A binder to this site on a TraR/DksA family transcriptional regulator from Bacteroidota must cover exposed hydrophobic side chains while accommodating the lysines and arginines among them. The surface is mostly helical, and the starting design is a 69-residue minibinder that meets it with two helices. All structures and outcomes described here are computed, not measured.

Target sequence: MKKTTDEIRLKVVAEIEKTEKTITKLEELSKPVTSTDAIGHVSRMNSINNDTVLAIPLNNAKIKLASLNKVMAQIGTDDFGKCLKCHKPIALGRILFRPQSLLCIKCAK

Starting binder sequence: NEFFEEYEEILRDIENDPDGDMGIHYKAIKILEKKGKNNSPKIKFFEEQIKDEKKKIKELKKYFEELSQ

The predicted pose of the binder on its target:
């Protein structure tokens, strides 16, 4: 348990750092060439197309970071590794390869 | 058998979720290419994200191979 918990902690820390860098890069790529208001008010169709290309990945990265921070807070507690919905154990492989996981595969669907 | 079932569930979760990282990045590239934005820093960013996800899938396969002998 302790050895596996330490491995998971390292993966969560590394994934937090990677996700923070991803958010920073997506925000930099999302900067308007002109005014943000001009882009937002020029056309909803143009805004939807351009914003969706970066907006969805950016939003998903922010959600992932929030989940990673919650997992980090749970490491070392009795709640760690348990699905938030059904409270059953989350499969170890799922935790190792998706360290942000707060739900088991069944509940995440 | 248990290892393969877990592997398939994780792989399916990564590869087949249209809102997952890989699917979103492929969609973003297709949108940018359709608009004629070749060599865009945005396309390069998404290509690197896809490369990283493929690396994670390769590591997952190795992990399960080591467990299964």
């Amino acid at each position: 348990m302790k050895k596996t918990t330490d491995e998971i902690r390292l993966k969560v820390v590394a994934e937090i750092e990677k996700t923070e860098k991803t958010i920073t890069k997506l925000e930099e790529l999302s900067k308007p060439v002109t005014s943000t208001d001009a882009i937002g008010h020029v056309s909803r169709m143009n805004s939807i197309n351009n914003d969706t290309v970066l907006a969805i990945p950016l939003n998903n990265a922010k959600i992932k970071l929030a989940s990673l921070n919650k997992v980090m807070a749970q490491i070392g507690t009795d709640d760690f590794g348990k699905c938030l919905k059904c409270h059953k154990p989350i499969a170890l492989g799922r935790i190792l390869f998706r360290p942000q996981s707060l739900l088991c595969i069944k509940c995440a669907k | 058998n248990e290892f393969f079932e877990e592997y398939e569930e994780i792989l399916r979760d990564i590869e087949n979720d249209p809102d997952g990282d890989m699917g979103i990045h492929y969609k973003a590239i297709k949108i940018l290419e359709k608009k004629g934005k070749n060599n865009s820093p945005k396309i390069k960013f998404f290509e690197e994200q896809i490369k990283d996800e493929k690396k994670k899938i390769k590591e997952l396969k190795k992990y399960f191979e080591e467990l299964s002998q």

Residues belong to the binder unless marked as the target's. Initially, helix 1 runs from target Arg94 and Ile105 to target Val53, while helix 2 spans target Leu29, Leu54 and Phe97. Each variant is compared with the parent sequence, the best design at that point.

The first variant has methionine in place of Phe46, which rests against target Val53, Leu54 and Pro57. The substitution is predicted to be binding-neutral and is not kept. Methionine only grazes target Leu26 and Leu54, and Ile10 loses target Gly93, so the ring appears dispensable here.

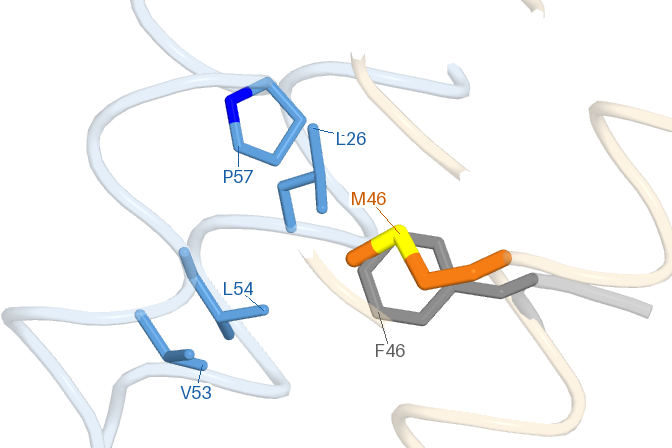
Methionine (orange) in place of Phe46 (gray), with target Leu26, Val53, Leu54 and Pro57 in blue. In every panel, a dashed line is a polar contact in that particular model; a bond that most other predictions lack is treated as absent in the text.

The next variant has tryptophan in place of Ile24, leucine in place of Ala28, valine in place of Phe45 and isoleucine in place of Leu60. Ile24 contacts target Ile56 and Pro57, Ala28 grazes target Val53, Phe45 covers target Lys25, Leu26 and Leu29, and Leu60 meets target Phe97. The set yields a looser predicted binder and is discarded. It cannot be placed reliably on the target, so contacts offer no explanation.

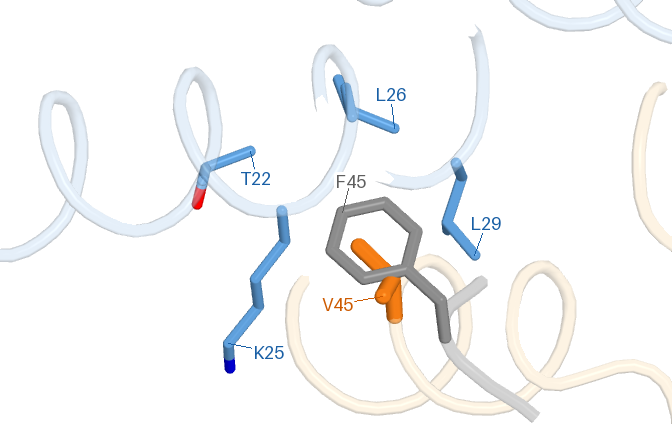
Valine in place of Phe45, with target Thr22, Lys25, Leu26 and Leu29.

A variant with alanine in place of Lys35, which brushes target Asn49, is set against the parent sequence, and its computed binding is indistinguishable. Alanine skims target Asn46, which Lys37 now contacts. The lysine at 35 stays, though it seems to contribute little.

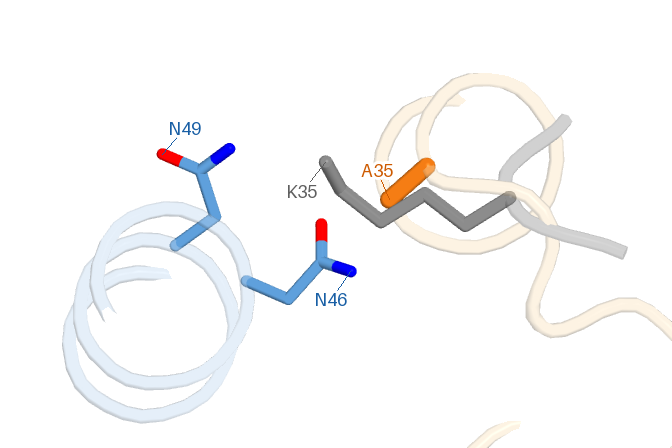
Alanine in place of Lys35, with target Asn46 and Asn49.

Helix 1 receives glutamine in place of Ile14, which lies against target Arg98. The predicted outcome is an improvement, and this becomes the parent sequence. Glutamine holds no steady contact and Glu6 loses target Ala91, so the contacts leave the gain unexplained.

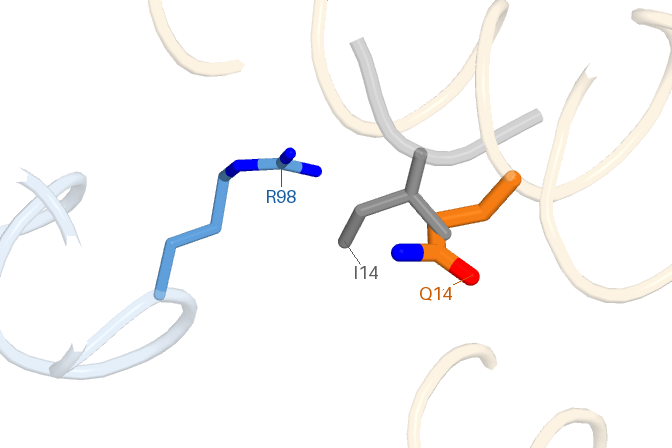
Glutamine in place of Ile14, with target Arg98.

Leucine in place of Gln14, which lacks a stable partner, is modelled as binding-neutral. Leucine also finds no lasting contact, although Glu6 regains target Ala91 and Phe46 reaches target Leu26. Glutamine remains.

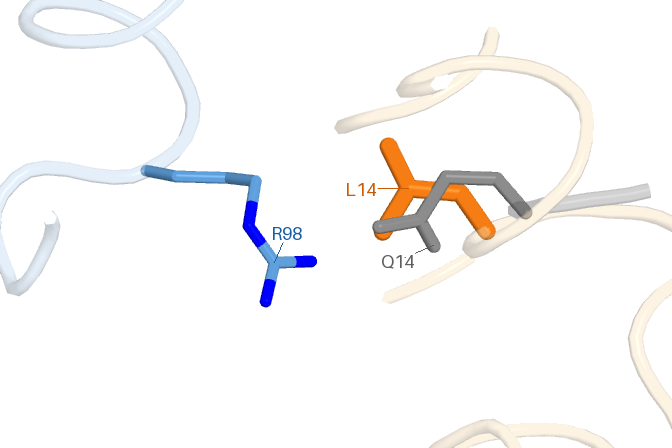
Leucine in place of Gln14, with target Arg98.

Another variant has leucine in place of both Glu6 and Glu9, arginine in place of Ile31 and histidine in place of Phe46. Both glutamates pair with target Arg94 and touch target Ile105, Ile31 meets target Val53, and Phe46 covers target Leu54 and Pro57. The set yields an equivalent predicted binder and is not kept. The leucines retain target Ile105, while Arg31 hydrogen-bonds to target Thr52 and His46 to the backbone of target Val53, perhaps offsetting the lost salt bridges.

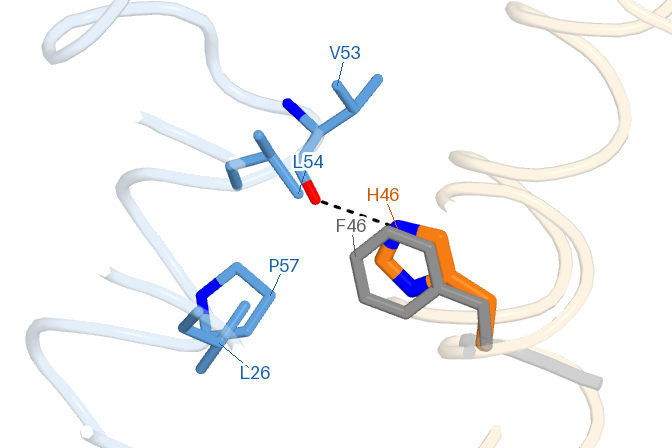
Histidine in place of Phe46, with target Leu26, Val53, Leu54 and Pro57.

The next variant has leucine in place of both Gln14 and Lys56, and methionine in place of both Pro18 and Leu67. Of the old residues, only Lys56 steadily engages the target, pairing with target Glu15 but lying near target Lys18 and Lys64. Its computed binding is superior, and it becomes the parent sequence. The binder shifts: Leu14 lies against target Arg94 and Arg98, Met18 and Leu56 meet target Phe97, and Met67 has no stable partner. Asp21 gains a salt bridge to target Arg98, and Ile10 and Asp13 gain packing against target Ala91 and Ile105, respectively. Burying the target's ring and relieving charge repulsion plausibly help, but no single substitution can be credited.

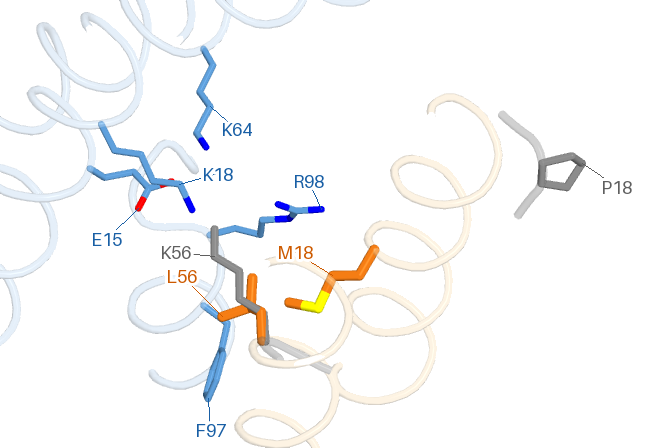
Leucine in place of Lys56 and methionine in place of Pro18, with target Glu15, Lys18, Lys64, Phe97 and Arg98.

The binder then receives valine in place of Leu14, asparagine in place of Asp21, phenylalanine in place of Leu60 and leucine in place of Tyr63. Leu14 and Asp21 engage target Arg98, Leu60 touches target Phe97, and Tyr63 covers target Leu96 and Phe97. The predicted outcome is a steep decline, and the set is dropped. Val14 only grazes target Arg98, Asn21 forms no salt bridge, and Leu63 misses target Leu96. Phe60 retains target Phe97, but Met18 loses it, and Glu9 parts from target Lys109. These losses probably add up.

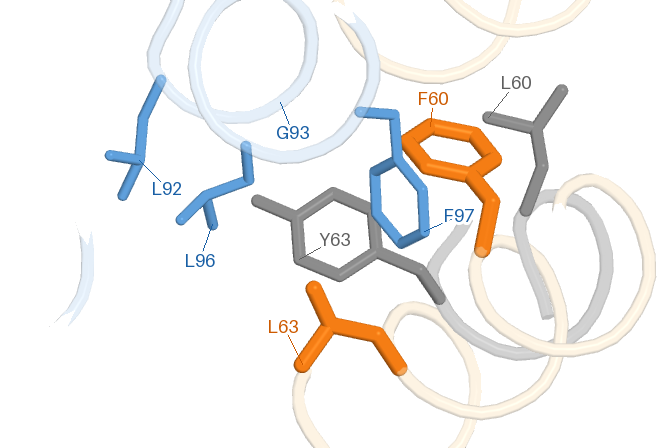
Leucine in place of Tyr63 and phenylalanine in place of Leu60, with target Leu92, Gly93, Leu96 and Phe97.

Another variant has histidine in place of Leu14, phenylalanine in place of Ala28, isoleucine in place of Lys42 and methionine in place of Phe45. Leu14 contacts target Arg94 and Arg98, Ala28 skims target Val53, Lys42 meets target Leu29 and Leu54, and Phe45 covers the patch around target Leu26. The combination is a large predicted loss for binding and is discarded. No dependable bound arrangement emerges, leaving the cause unassigned.

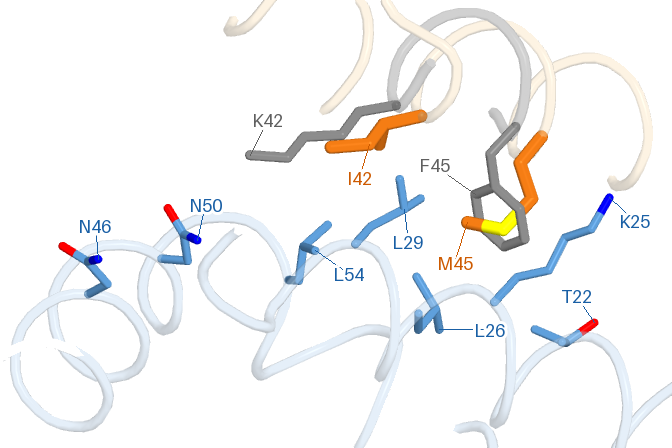
Methionine in place of Phe45 and isoleucine in place of Lys42, with target residues including Leu26, Leu29 and Leu54.

Methionine in place of Phe45, which covers target Thr22, Lys25, Leu26 and Leu29, is now applied alone. It yields a looser predicted binder, so phenylalanine stays. Methionine keeps these partners except target Thr22, suggesting that a broad, rigid ring fills the patch better than a flexible chain.

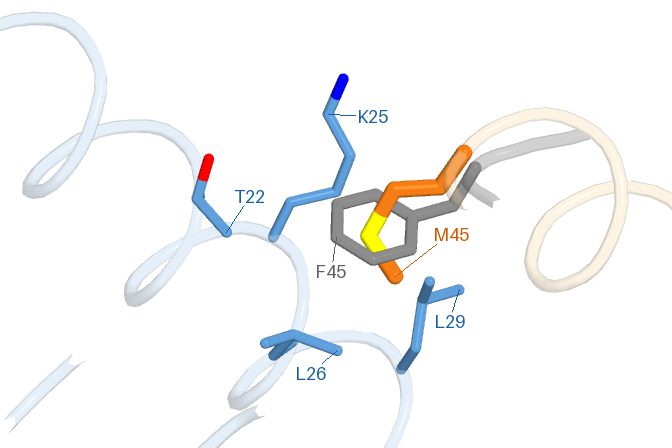
Methionine in place of Phe45, with target Thr22, Lys25, Leu26 and Leu29.

A variant with arginine in place of Lys35, currently without a steady partner, is indistinguishable from the parent sequence in computed binding and is not kept. Arginine pairs with target Asp51, but the cost of shedding water may cancel the attraction.

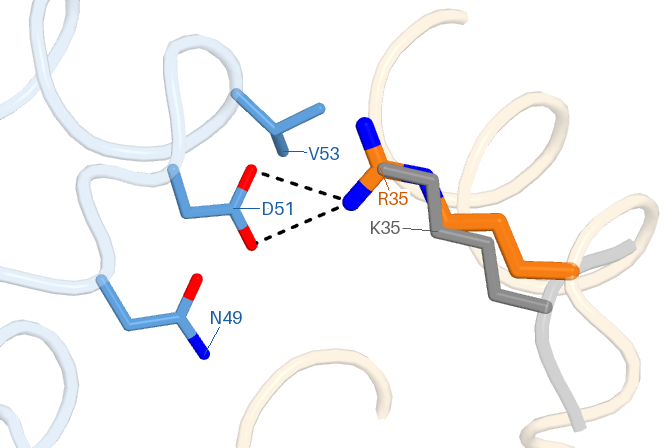
Arginine in place of Lys35, with target Asn49, Asp51 and Val53.

The binder next receives lysine in place of Asp13, isoleucine in place of Pro41, leucine in place of Phe46 and phenylalanine in place of Leu56. Asp13 pairs with target Arg94 and touches target Ile105, Pro41 brushes target Leu29, Phe46 covers target Leu54 and Pro57, and Leu56 meets target Phe97. The predicted outcome is a sharp decline, and the set is dropped. The binder's placement becomes uncertain. Repulsion between Lys13 and target Arg94 is one possible cause, untested alone.

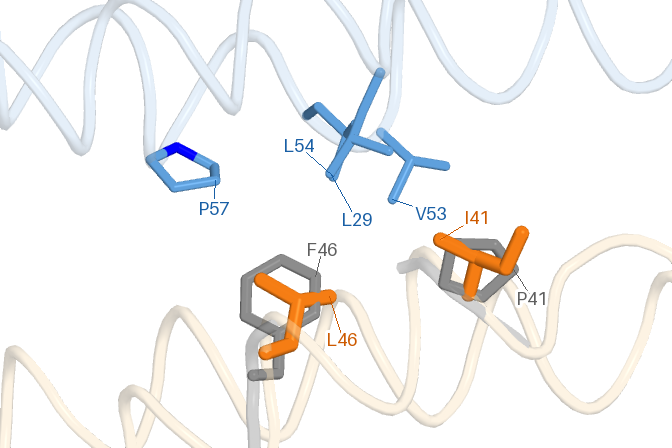
Leucine in place of Phe46 and isoleucine in place of Pro41, with target Leu29, Val53, Leu54 and Pro57.

Another variant has glutamate in place of Asp17, glutamine in place of Met18, histidine in place of Leu56 and lysine in place of Glu59. Asp17 pairs with target Arg98, while Met18, Leu56 and, faintly, Glu59 touch target Phe97. The set is predicted to be binding-neutral and is not kept. Gln18 loses target Phe97 and Lys59 only skims it, but His56 contacts it and hydrogen-bonds to its backbone, and Glu17 bridges target Arg94 and Arg98. Gains and losses may balance.

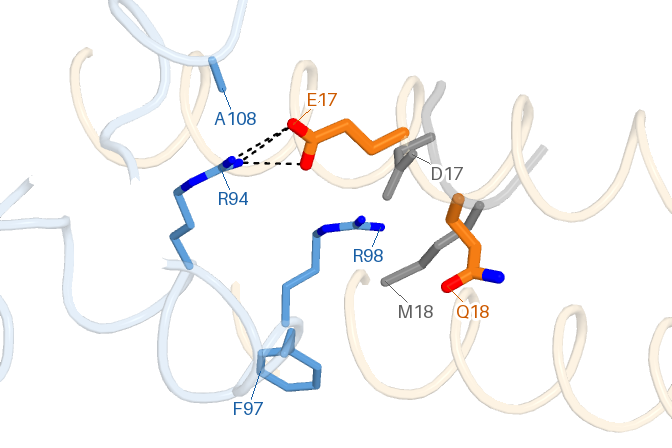
Glutamate in place of Asp17 and glutamine in place of Met18, with target Arg94, Phe97, Arg98 and Ala108.

Serine in place of Asp17, a salt-bridge partner of target Arg98, yields a tighter predicted binder and enters the parent sequence. Serine hydrogen-bonds to that arginine, including through a backbone bond. A small polar residue may fit it more closely while Asp21 still supplies a countercharge.

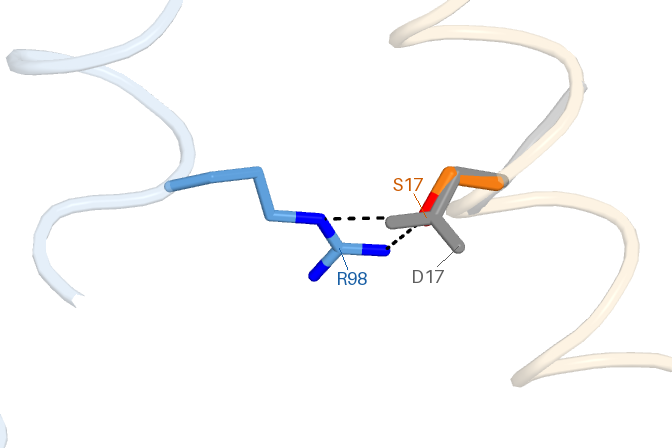
Serine in place of Asp17, with target Arg98.

The next variant has threonine in place of Leu14, histidine in place of Ile31, tyrosine in place of Lys35 and valine in place of Tyr63. Leu14 contacts target Arg94, Phe97 and Arg98, Ile31 meets target Val53, Lys35 brushes target Asn49, and Tyr63 covers target Leu96 and Phe97. Its computed binding is far inferior, and the parent sequence stands. His31 keeps target Val53 and Tyr35 has no steady partner, while Thr14 loses target Arg94 and Val63 loses target Leu96. The Ser17 backbone bond, Met18 packing and Asp21 salt bridge also disappear. Smaller side chains at 14 and 63 may be responsible, though neither is isolated.

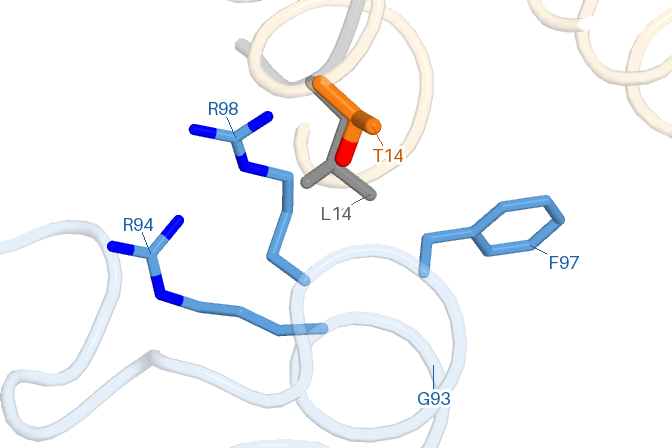
Threonine in place of Leu14, with target Gly93, Arg94, Phe97 and Arg98.

Helix 1 receives proline in place of Ile24, which rests on target Ile56. The predicted outcome is a severe decline, and isoleucine stays. Proline makes no lasting contact. Although Asp13 gains a salt bridge to target Arg98, Ile10 loses target Ala91, Leu14 loses target Arg94, and Ser17 loses its backbone bond. Lacking an amide hydrogen, proline probably distorts the helix, which would explain such distant effects.

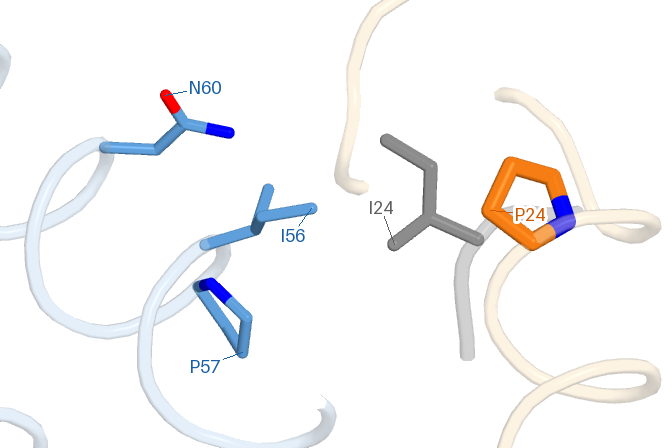
Proline in place of Ile24, with target Ile56, Pro57 and Asn60.

Aspartate in place of Glu59, which grazes target Phe97, is modelled as binding-neutral and is not kept. The shorter acid touches that residue just as lightly, consistent with a peripheral position.

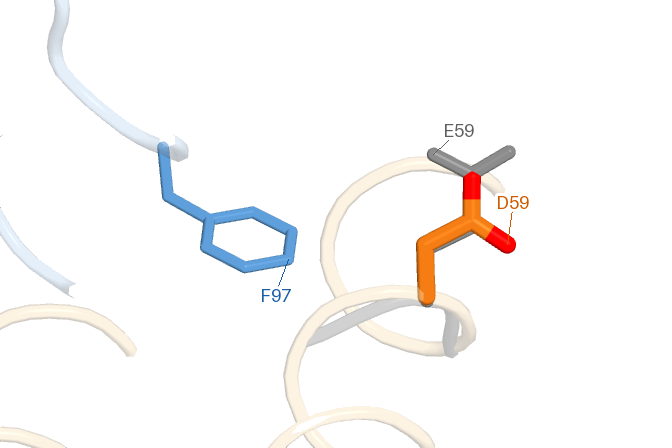
Aspartate in place of Glu59, with target Phe97.

The best design differs from the start by Leu14, Ser17, Met18, Leu56 and Met67. It is predicted to bind far better, with a confidently modelled interface.

Final binder sequence: NEFFEEYEEILRDLENSMDGDMGIHYKAIKILEKKGKNNSPKIKFFEEQIKDEKKLIKELKKYFEEMSQ

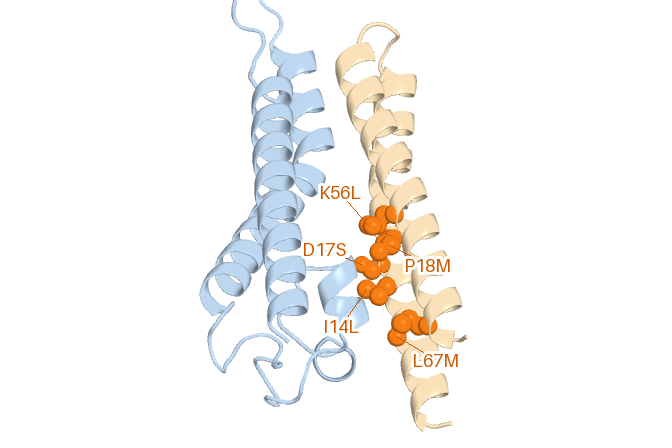
The final complex, with the target pale blue, the binder pale orange and side chains that differ from the start as orange spheres.

The predictions favor a binder that surrounds target Phe97 with Leu14, Met18, Leu56, Leu60 and Tyr63, the tyrosine also reaching target Leu96, although glutamine at 18 and histidine at 56 are tolerated in one combination. The target's basic residues are met by Glu9 at target Lys109, Asp13 at target Arg94, and Asp21 with a small hydrogen-bonding Ser17 at target Arg98. Elsewhere, the models prefer phenylalanine at 45, while Ile24, Ile31, Leu32, Lys42 and the more tolerant position 46 cover the stretch from target Val53 to Pro57. The single substitutions tried at 35 and 59 matter little. The predictions argue against proline at 24 and methionine at 45 and, less certainly because the substitutions come in groups, against lysine at 13 or 56 and smaller side chains at 14 and 63.